Side-chain swaps in a minibinder against a Spirochaetota DUF4878 protein

An aspartate, salt-bridged to binder arginines, stood out on the helical binding site of the target, a DUF4878 domain-containing protein from Spirochaetota. None of the binders was made or assayed, so all structures and binding effects are predictions.

Target sequence: MKSKYFLLFCLLFIIFTSCSTEKQCAQTINKYISYSKEGQFDRIYNNLLTGPALDSFSYFVADMAQDKSSEKFNEIVNTYRKIKKIKIIQIEPYENDEVAIKFQLIRKDGVVEDTPWWRFKKEDGKMKIMKFSKH

Starting minibinder, 91 residues: SRTPEEEDELVERLFQMMLREIEEKGLIPEFKELARNASEEEIVIFLFRVVRVVAAELAKQGIKVPLALKARAVKLAYRYLMRRYGGGRRQ

Computed backbone of the complex, before any changes:
């Protein structure tokens, strides 16, 4: 009797925590897409990233930092401008307030542009992108 | 907003602060090892870690440094340090 209610409480707690975490990660992904559409890479760098993702992003934008009209800059901005929404596919929790999210980037024409894994860490009350990969 | 001249001055200031930080923290041997054995990406990431530290000091003084200017300073530091300590081993 009591173990049954304890298991039910644990399941509800796990489900609720997972939904809240998923929403926070989705918010961060949507901000990343929104800032990318507008070429606002400073905002991504300053607000959405931590750890290895911060390093990877720095190298990624180093070539574009000098030339806002570059073909590579425009290519990235235009790619994200095609994105209509995301769809969360899978969430996997890890130690130290980390989670990995598998999600689809879905274009305005309905085509799935990509299905990446990003790893998140809670920092300063927000879920920040720690890696642009699962591991 | 900054003029191009003000941006150039800030980039040069960041660059000099990076060099000082590397010397003061005894990081020249580590840079030499990276220059011998590491990819350009790994070296640039190292330099971005340095520019983040020195830019944080400027932020404490109320001076906000855009990412584009940090990247410019990293490029200057990369060219300077690779020329000075790179040894030509990448040829």
């Amino acid at each position: 009797m009591k173990s049954k209610y304890f298991l039910l409480f644990c399941l509800l707690f796990i489900i609720f925590t997972s939904c809240s975490t998923e929403k926070q990660c989705a918010q961060t992904i949507n901000k990343y897409i929104s800032y990318s559409k507008e070429g606002q890479f400073d905002r991504i760098y300053n607000n959405l990233l931590t750890g290895p993702a911060l390093d990877s992003f720095s190298y990624f934008v180093a070539d574009m930092a000098q030339d806002k009209s570059s073909e590579k800059f425009n290519e990235i901005v235009n790619t994200y401008r095609k994105i209509k929404k995301i769809k969360i596919i899978q969430i996997e929790p890890y130690e130290n307030d980390e989670v990995a999210i598998k999600f689809q980037l879905i274009r305005k024409d309905g085509v799935v542009e990509d299905t990446p894994w990003w790893r998140f860490k809670k920092e300063d009350g927000k879920m920040k992108i720690m890696k642009f990969s699962k591991h | 907003s900054r003029t191009p001249e003000e941006e150039d001055e800030l980039v040069e200031r960041l660059f000099q602060m990076m060099l000082r930080e590397i010397e003061e923290k005894g990081l020249i041997p580590e840079f030499k090892e990276l220059a011998r054995n590491a990819s350009e990406e790994e070296i640039v990431i190292f330099l971005f870690r340095v520019v983040r530290v020195v830019a944080a000091e400027l932020a404490k003084q109320g001076i906000k440094v855009p990412l584009a200017l940090k990247a410019r300073a990293v490029k200057l530091a990369y060219r300077y340090l690779m020329r000075r300590y790179g040894g030509g081993r990448r040829q």

Helix 3 of the starting binder lay against that aspartate, Asp55, and against target Tyr45, Leu54, Ser58 and Tyr59. Helix 4 met target Asp42, Tyr45, Ala62, Ala65 and Gln66. Each mutant was compared with the reference, meaning the best design up to that point.

The first swap, Leu67Phe, replaced a helix 4 leucine that touched target Tyr45 and shared a backbone hydrogen bond with Asp42. The mutant was predicted to bind more tightly and became the reference. Phenylalanine kept those contacts and added target Ser58, Val61, Ala62 and Ala65, probably filling the space among these small residues better. Binder Arg52 and Ala68 lost touch with target Leu54 and Ala65, respectively.

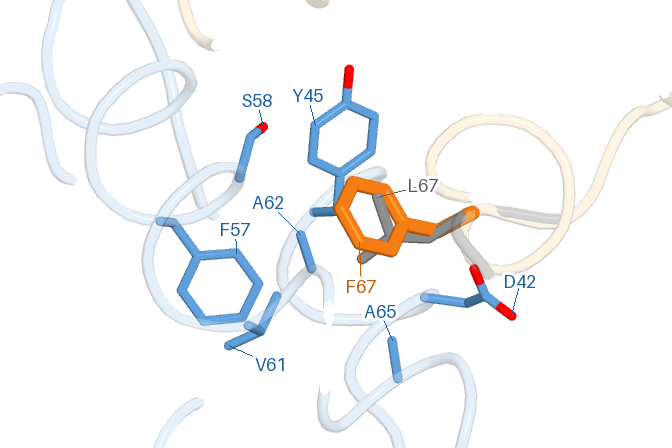
Leu67Phe, with the old side chain gray, the new one orange, and target Asp42, Tyr45, Ser58, Val61, Ala62 and Ala65 blue. The close-ups each come from a single predicted structure, whose polar contacts are dashed; the text counts only contacts that most of the models share.

Lys64Pro altered a binder loop residue that had no lasting contact with the target. It was predicted to be deleterious and was dropped. Proline made no steady contact either, so the interface offered no explanation.

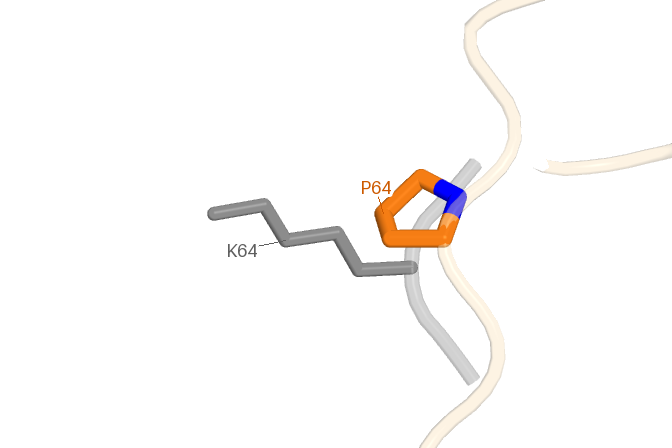
Lys64Pro, with no target residue near enough to show.

Ile45Val/Phe67Tyr shortened the helix 3 isoleucine resting on target Asp55 and added a hydroxyl to the ring beside target Tyr45 and Val61. By the model, this mutant was far less likely to bind. It could not be placed reliably on the target. Burying a hydroxyl may have been costly, but the swaps were not separated.

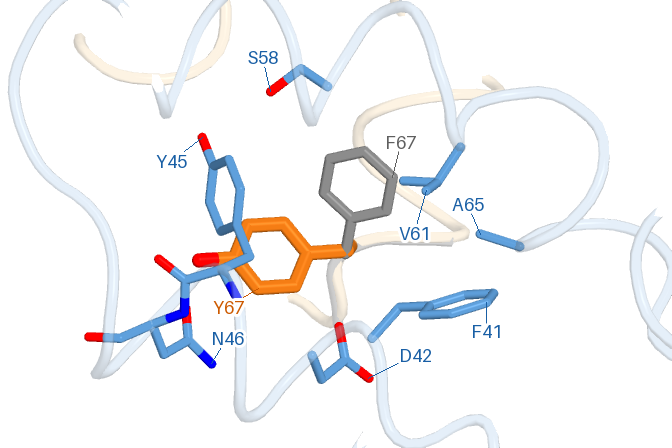
Phe67Tyr overlaid on the reference pose, near target Asp42, Tyr45, Ser58 and Val61.

In helix 4, Lys70Met replaced a lysine that only grazed target Tyr45. Tighter binding was predicted, and the swap was kept. Methionine settled against the tyrosine, and binder Arg49 gained packing against target Asp55. A flexible, uncharged side chain plausibly suited the aromatic ring better.

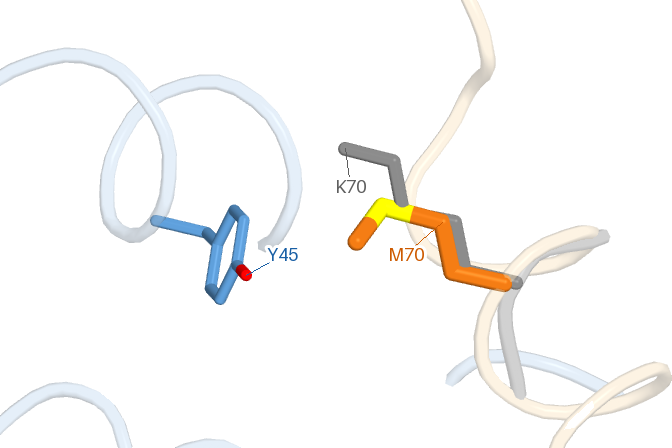
Lys70Met beside target Tyr45.

Ile45Val/Phe48Gln changed helix 3, where the isoleucine met target Asp55 and the phenylalanine covered target Ser58 and Ala62. The pair was predicted to be strongly deleterious. No dependable binding mode emerged, perhaps because nonpolar surface had been removed, though neither swap could be blamed alone.

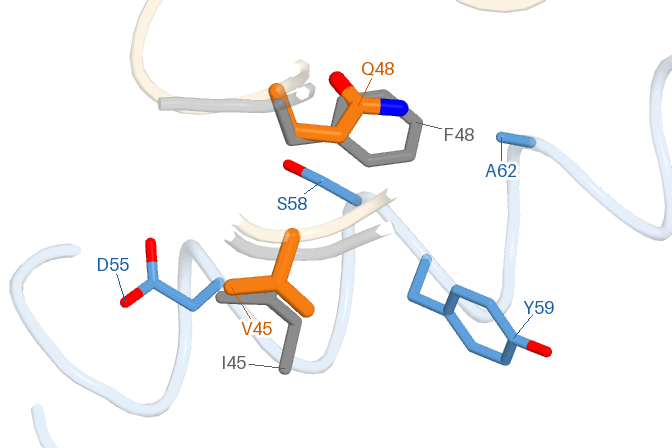
Ile45Val/Phe48Gln with target Asp55, Ser58, Tyr59 and Ala62.

Ile45Tyr/Arg52Leu enlarged the same isoleucine and removed a helix 3 arginine that leaned on target Tyr45 and formed a salt bridge with Asp55. Binding became much less likely in the model. The complex was poorly defined; the lost charge, the added bulk or both could have been responsible.

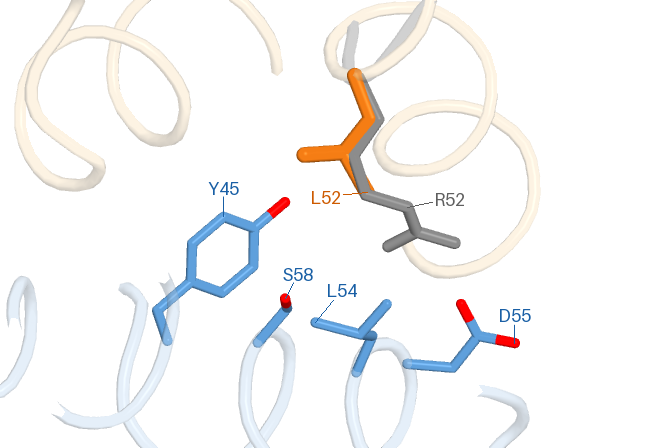
Arg52Leu overlaid on the reference pose, near target Tyr45, Leu54, Asp55 and Ser58.

Arg72Glu/Lys75Asp reversed charges on helix 4, where the arginine touched target Gln66 and the lysine paired with target Asp63. The predicted effect was severely deleterious. The binder found no convincing position, consistent with repulsion between the new carboxylates and target Asp63.

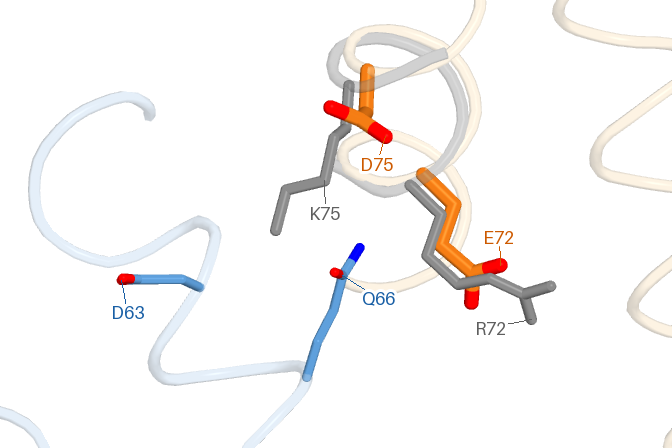
Arg72Glu/Lys75Asp with target Asp63 and Gln66.

Phe67Leu restored the original leucine in place of the ring then contacting target Asp42, Tyr45, Ser58, Val61 and Ala65. This mutant was predicted to bind more weakly, so phenylalanine stayed. Leucine kept the backbone hydrogen bond and touched target Tyr45, Phe57 and Val61, but binder Phe48 and Ala71 lost contact with target Ala62. The larger ring apparently helped seat its neighbours too.

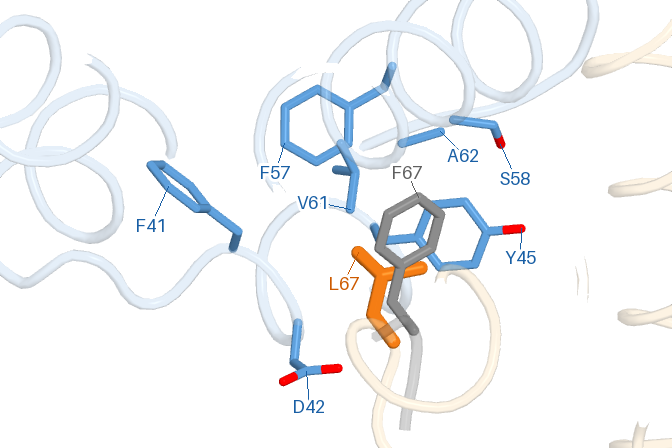
Phe67Leu with target Asp42, Tyr45, Phe57, Ser58, Val61 and Ala62.

Ala71Thr put a branched side chain where a helix 4 methyl group met target Ala62 and Gln66. The model made this mutant far less likely to bind. No reliable interface formed, suggesting that the helices approached too closely here to admit threonine.

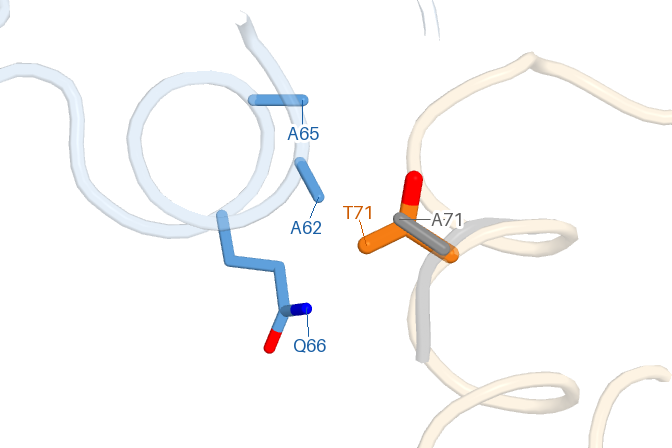
Ala71Thr with target Ala62, Ala65 and Gln66.

Val53Pro/Leu76Glu changed residues in helices 3 and 4, neither in regular contact with the target. Together they were predicted to be beneficial, and both entered the reference. The new residues also stayed off the interface, while binder Arg52 exchanged its packing against target Tyr45 for a hydrogen bond. Proline, which usually disrupts helices, may have shifted the adjacent arginine, but the cause remained uncertain.

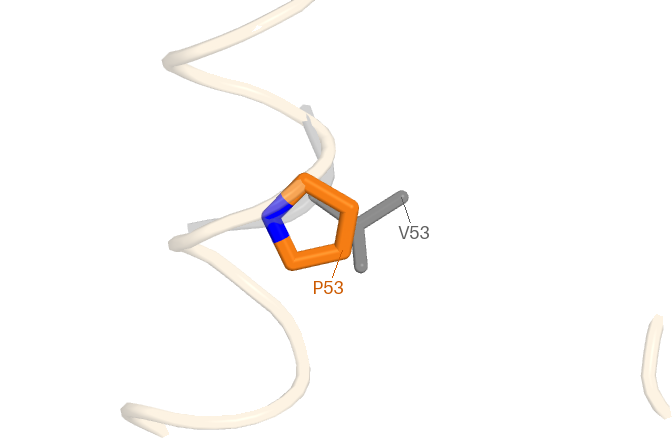
Val53Pro, with no target residue close enough to appear.

Arg52Glu replaced that arginine, which now hydrogen-bonded to target Tyr45, lay against Leu54 and paired with Asp55. The swap was predicted to be highly deleterious. It left no credible bound arrangement, probably because an attraction to target Asp55 had become a repulsion.

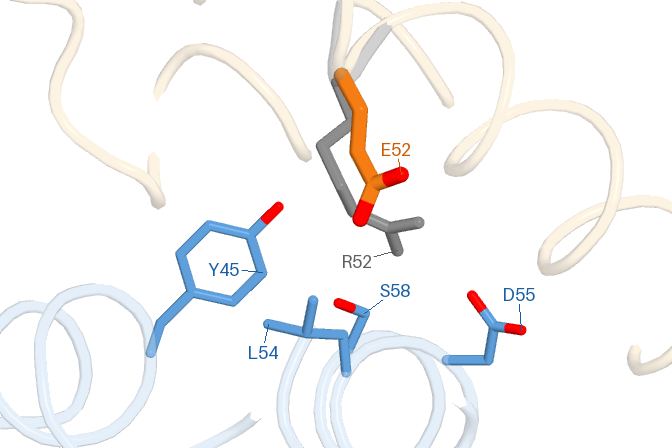
Arg52Glu overlaid on the reference pose, near target Tyr45, Leu54, Asp55 and Ser58.

Ile45Leu/Ala71Gly reshaped the side chain on target Asp55 and deleted the methyl group facing target Ala62 and Gln66. This mutant was much less likely to bind, according to the model. Its placement was uncertain. Glycine may have sacrificed packing and helix stability, although leucine could also have contributed.

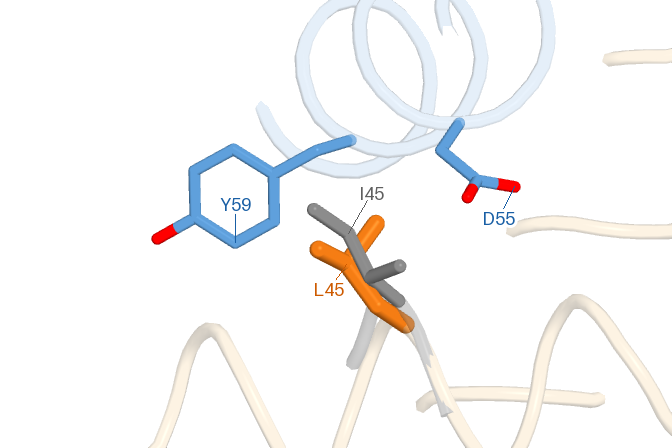
Ile45Leu with target Asp55 and Tyr59.

Arg52His exchanged the arginine spanning target Tyr45, Leu54 and Asp55 for a shorter, mostly neutral residue. Far weaker binding was predicted. Histidine nevertheless hydrogen-bonded to target Tyr45 and Asp55 and touched Leu54, while binder Ile45 and Phe48 reached target Tyr59. The salt bridge was gone, suggesting that hydrogen bonds could not substitute for the positive charge.

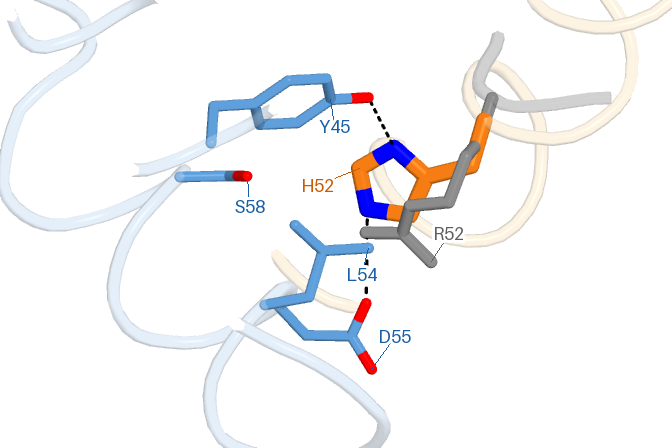
Arg52His with target Tyr45, Leu54, Asp55 and Ser58.

Ser39Pro/Val44Met altered a loop serine without steady target contact and a helix 3 valine that touched target Tyr59. The mutant was predicted to bind more tightly and replaced the reference. Methionine met the same tyrosine, and proline gained no partner. Better coverage of the ring or a stiffer loop could have helped; the contacts did not distinguish them.

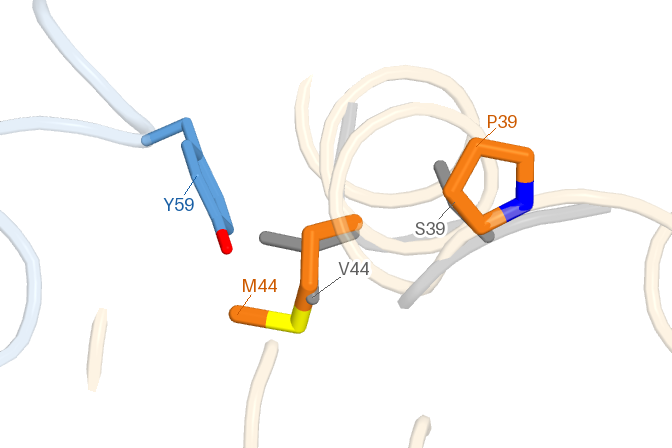
Ser39Pro/Val44Met with target Tyr59.

Ala71Gln lengthened the small side chain facing target Ala62 and Gln66. A strongly deleterious effect was predicted. As with threonine, no well-defined complex resulted, again pointing to a shortage of room.

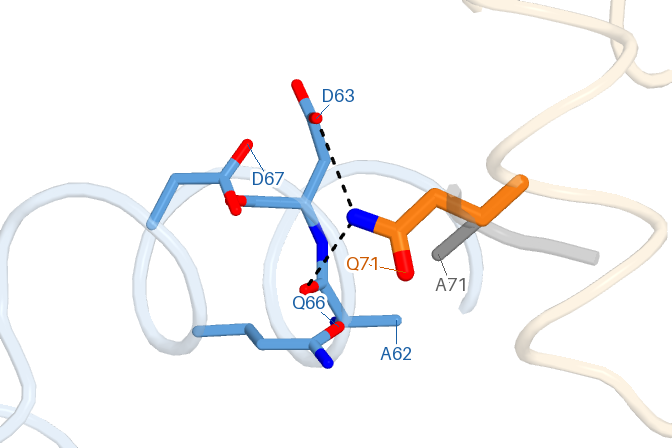
Ala71Gln with target Ala62, Asp63, Gln66 and Asp67.

Glu41Ile/Ile45Tyr changed helix 3 residues lying against target Tyr59 and Asp55, respectively. By the model, binding was far less likely. The binder had no trustworthy orientation. Both mutants carrying Ile45Tyr thus fared badly, hinting at crowding, but that swap was never examined alone.

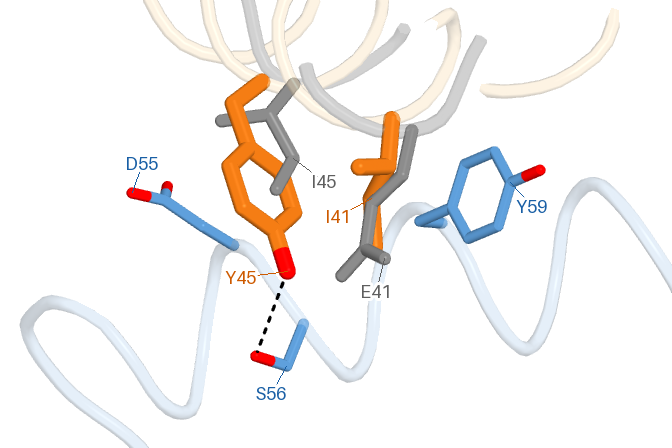
Glu41Ile/Ile45Tyr with target Asp55, Ser56 and Tyr59.

Phe48Ser/Arg72Asp removed the ring over target Ser58 and Ala62 and the arginine against target Gln66. The mutant was predicted to bind much more weakly. It sat differently, with serine touching target Ser58 and Val61 and hydrogen-bonding to the Ala62 backbone, while aspartate had no stable partner. Lost aromatic packing or added negative charge near an acidic surface may have displaced it.

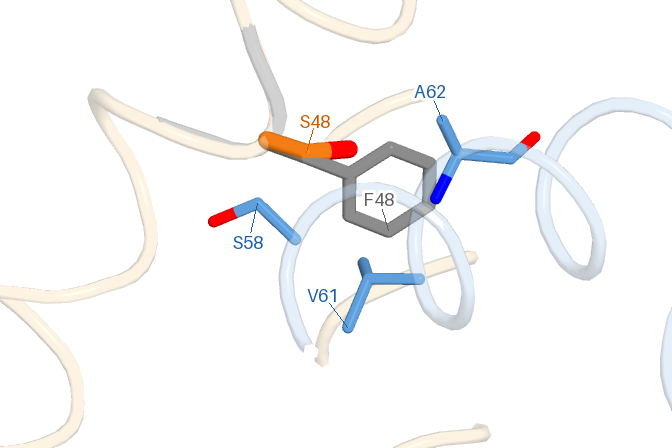
Phe48Ser with target Ser58, Val61 and Ala62, the reference binder overlaid on the mutant's pose.

The best design overall carried Ser39Pro/Val44Met/Val53Pro/Leu67Phe/Lys70Met/Leu76Glu. It was predicted to bind far more tightly than the starting binder, through a confidently modelled interface.

Final sequence: SRTPEEEDELVERLFQMMLREIEEKGLIPEFKELARNAPEEEIMIFLFRVVRPVAAELAKQGIKVPFALMARAVKEAYRYLMRRYGGGRRQ

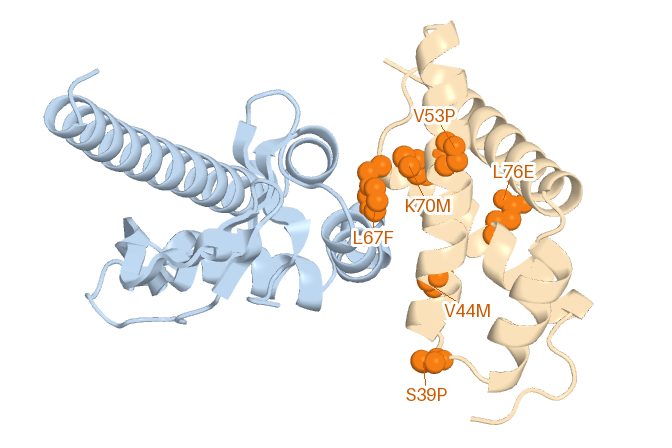
The final complex, with the target pale blue, the binder pale orange and side chains that differ from the start as orange spheres.

For this target, the predictions favored nonpolar packing flanked by positive charges. On binder helix 4, that meant phenylalanine at 67 among target Tyr45, Ser58, Val61 and Ala65, methionine at 70 against target Tyr45, and a small alanine at 71 facing target Ala62 and Gln66. On helix 3, they favored arginine at 52, paired with target Asp55.

Support for other positions came only from combined swaps or modelled contacts. Binder Phe48 covered target Ser58 and Ala62, binder Glu41 and Met44 met target Tyr59, and binder Ile45 and Arg49 engaged target Asp55. Binder Arg72 and Lys75 reached target Gln66 and Asp63, respectively.

The predictions argued against enlarging binder Ala71, removing the positive charge at 52, returning to leucine at 67 or placing proline at 64. Less conclusively, they disfavored replacing Ile45, polar residues at 48, tyrosine at 67, glycine at 71 and acidic residues at 72 and 75.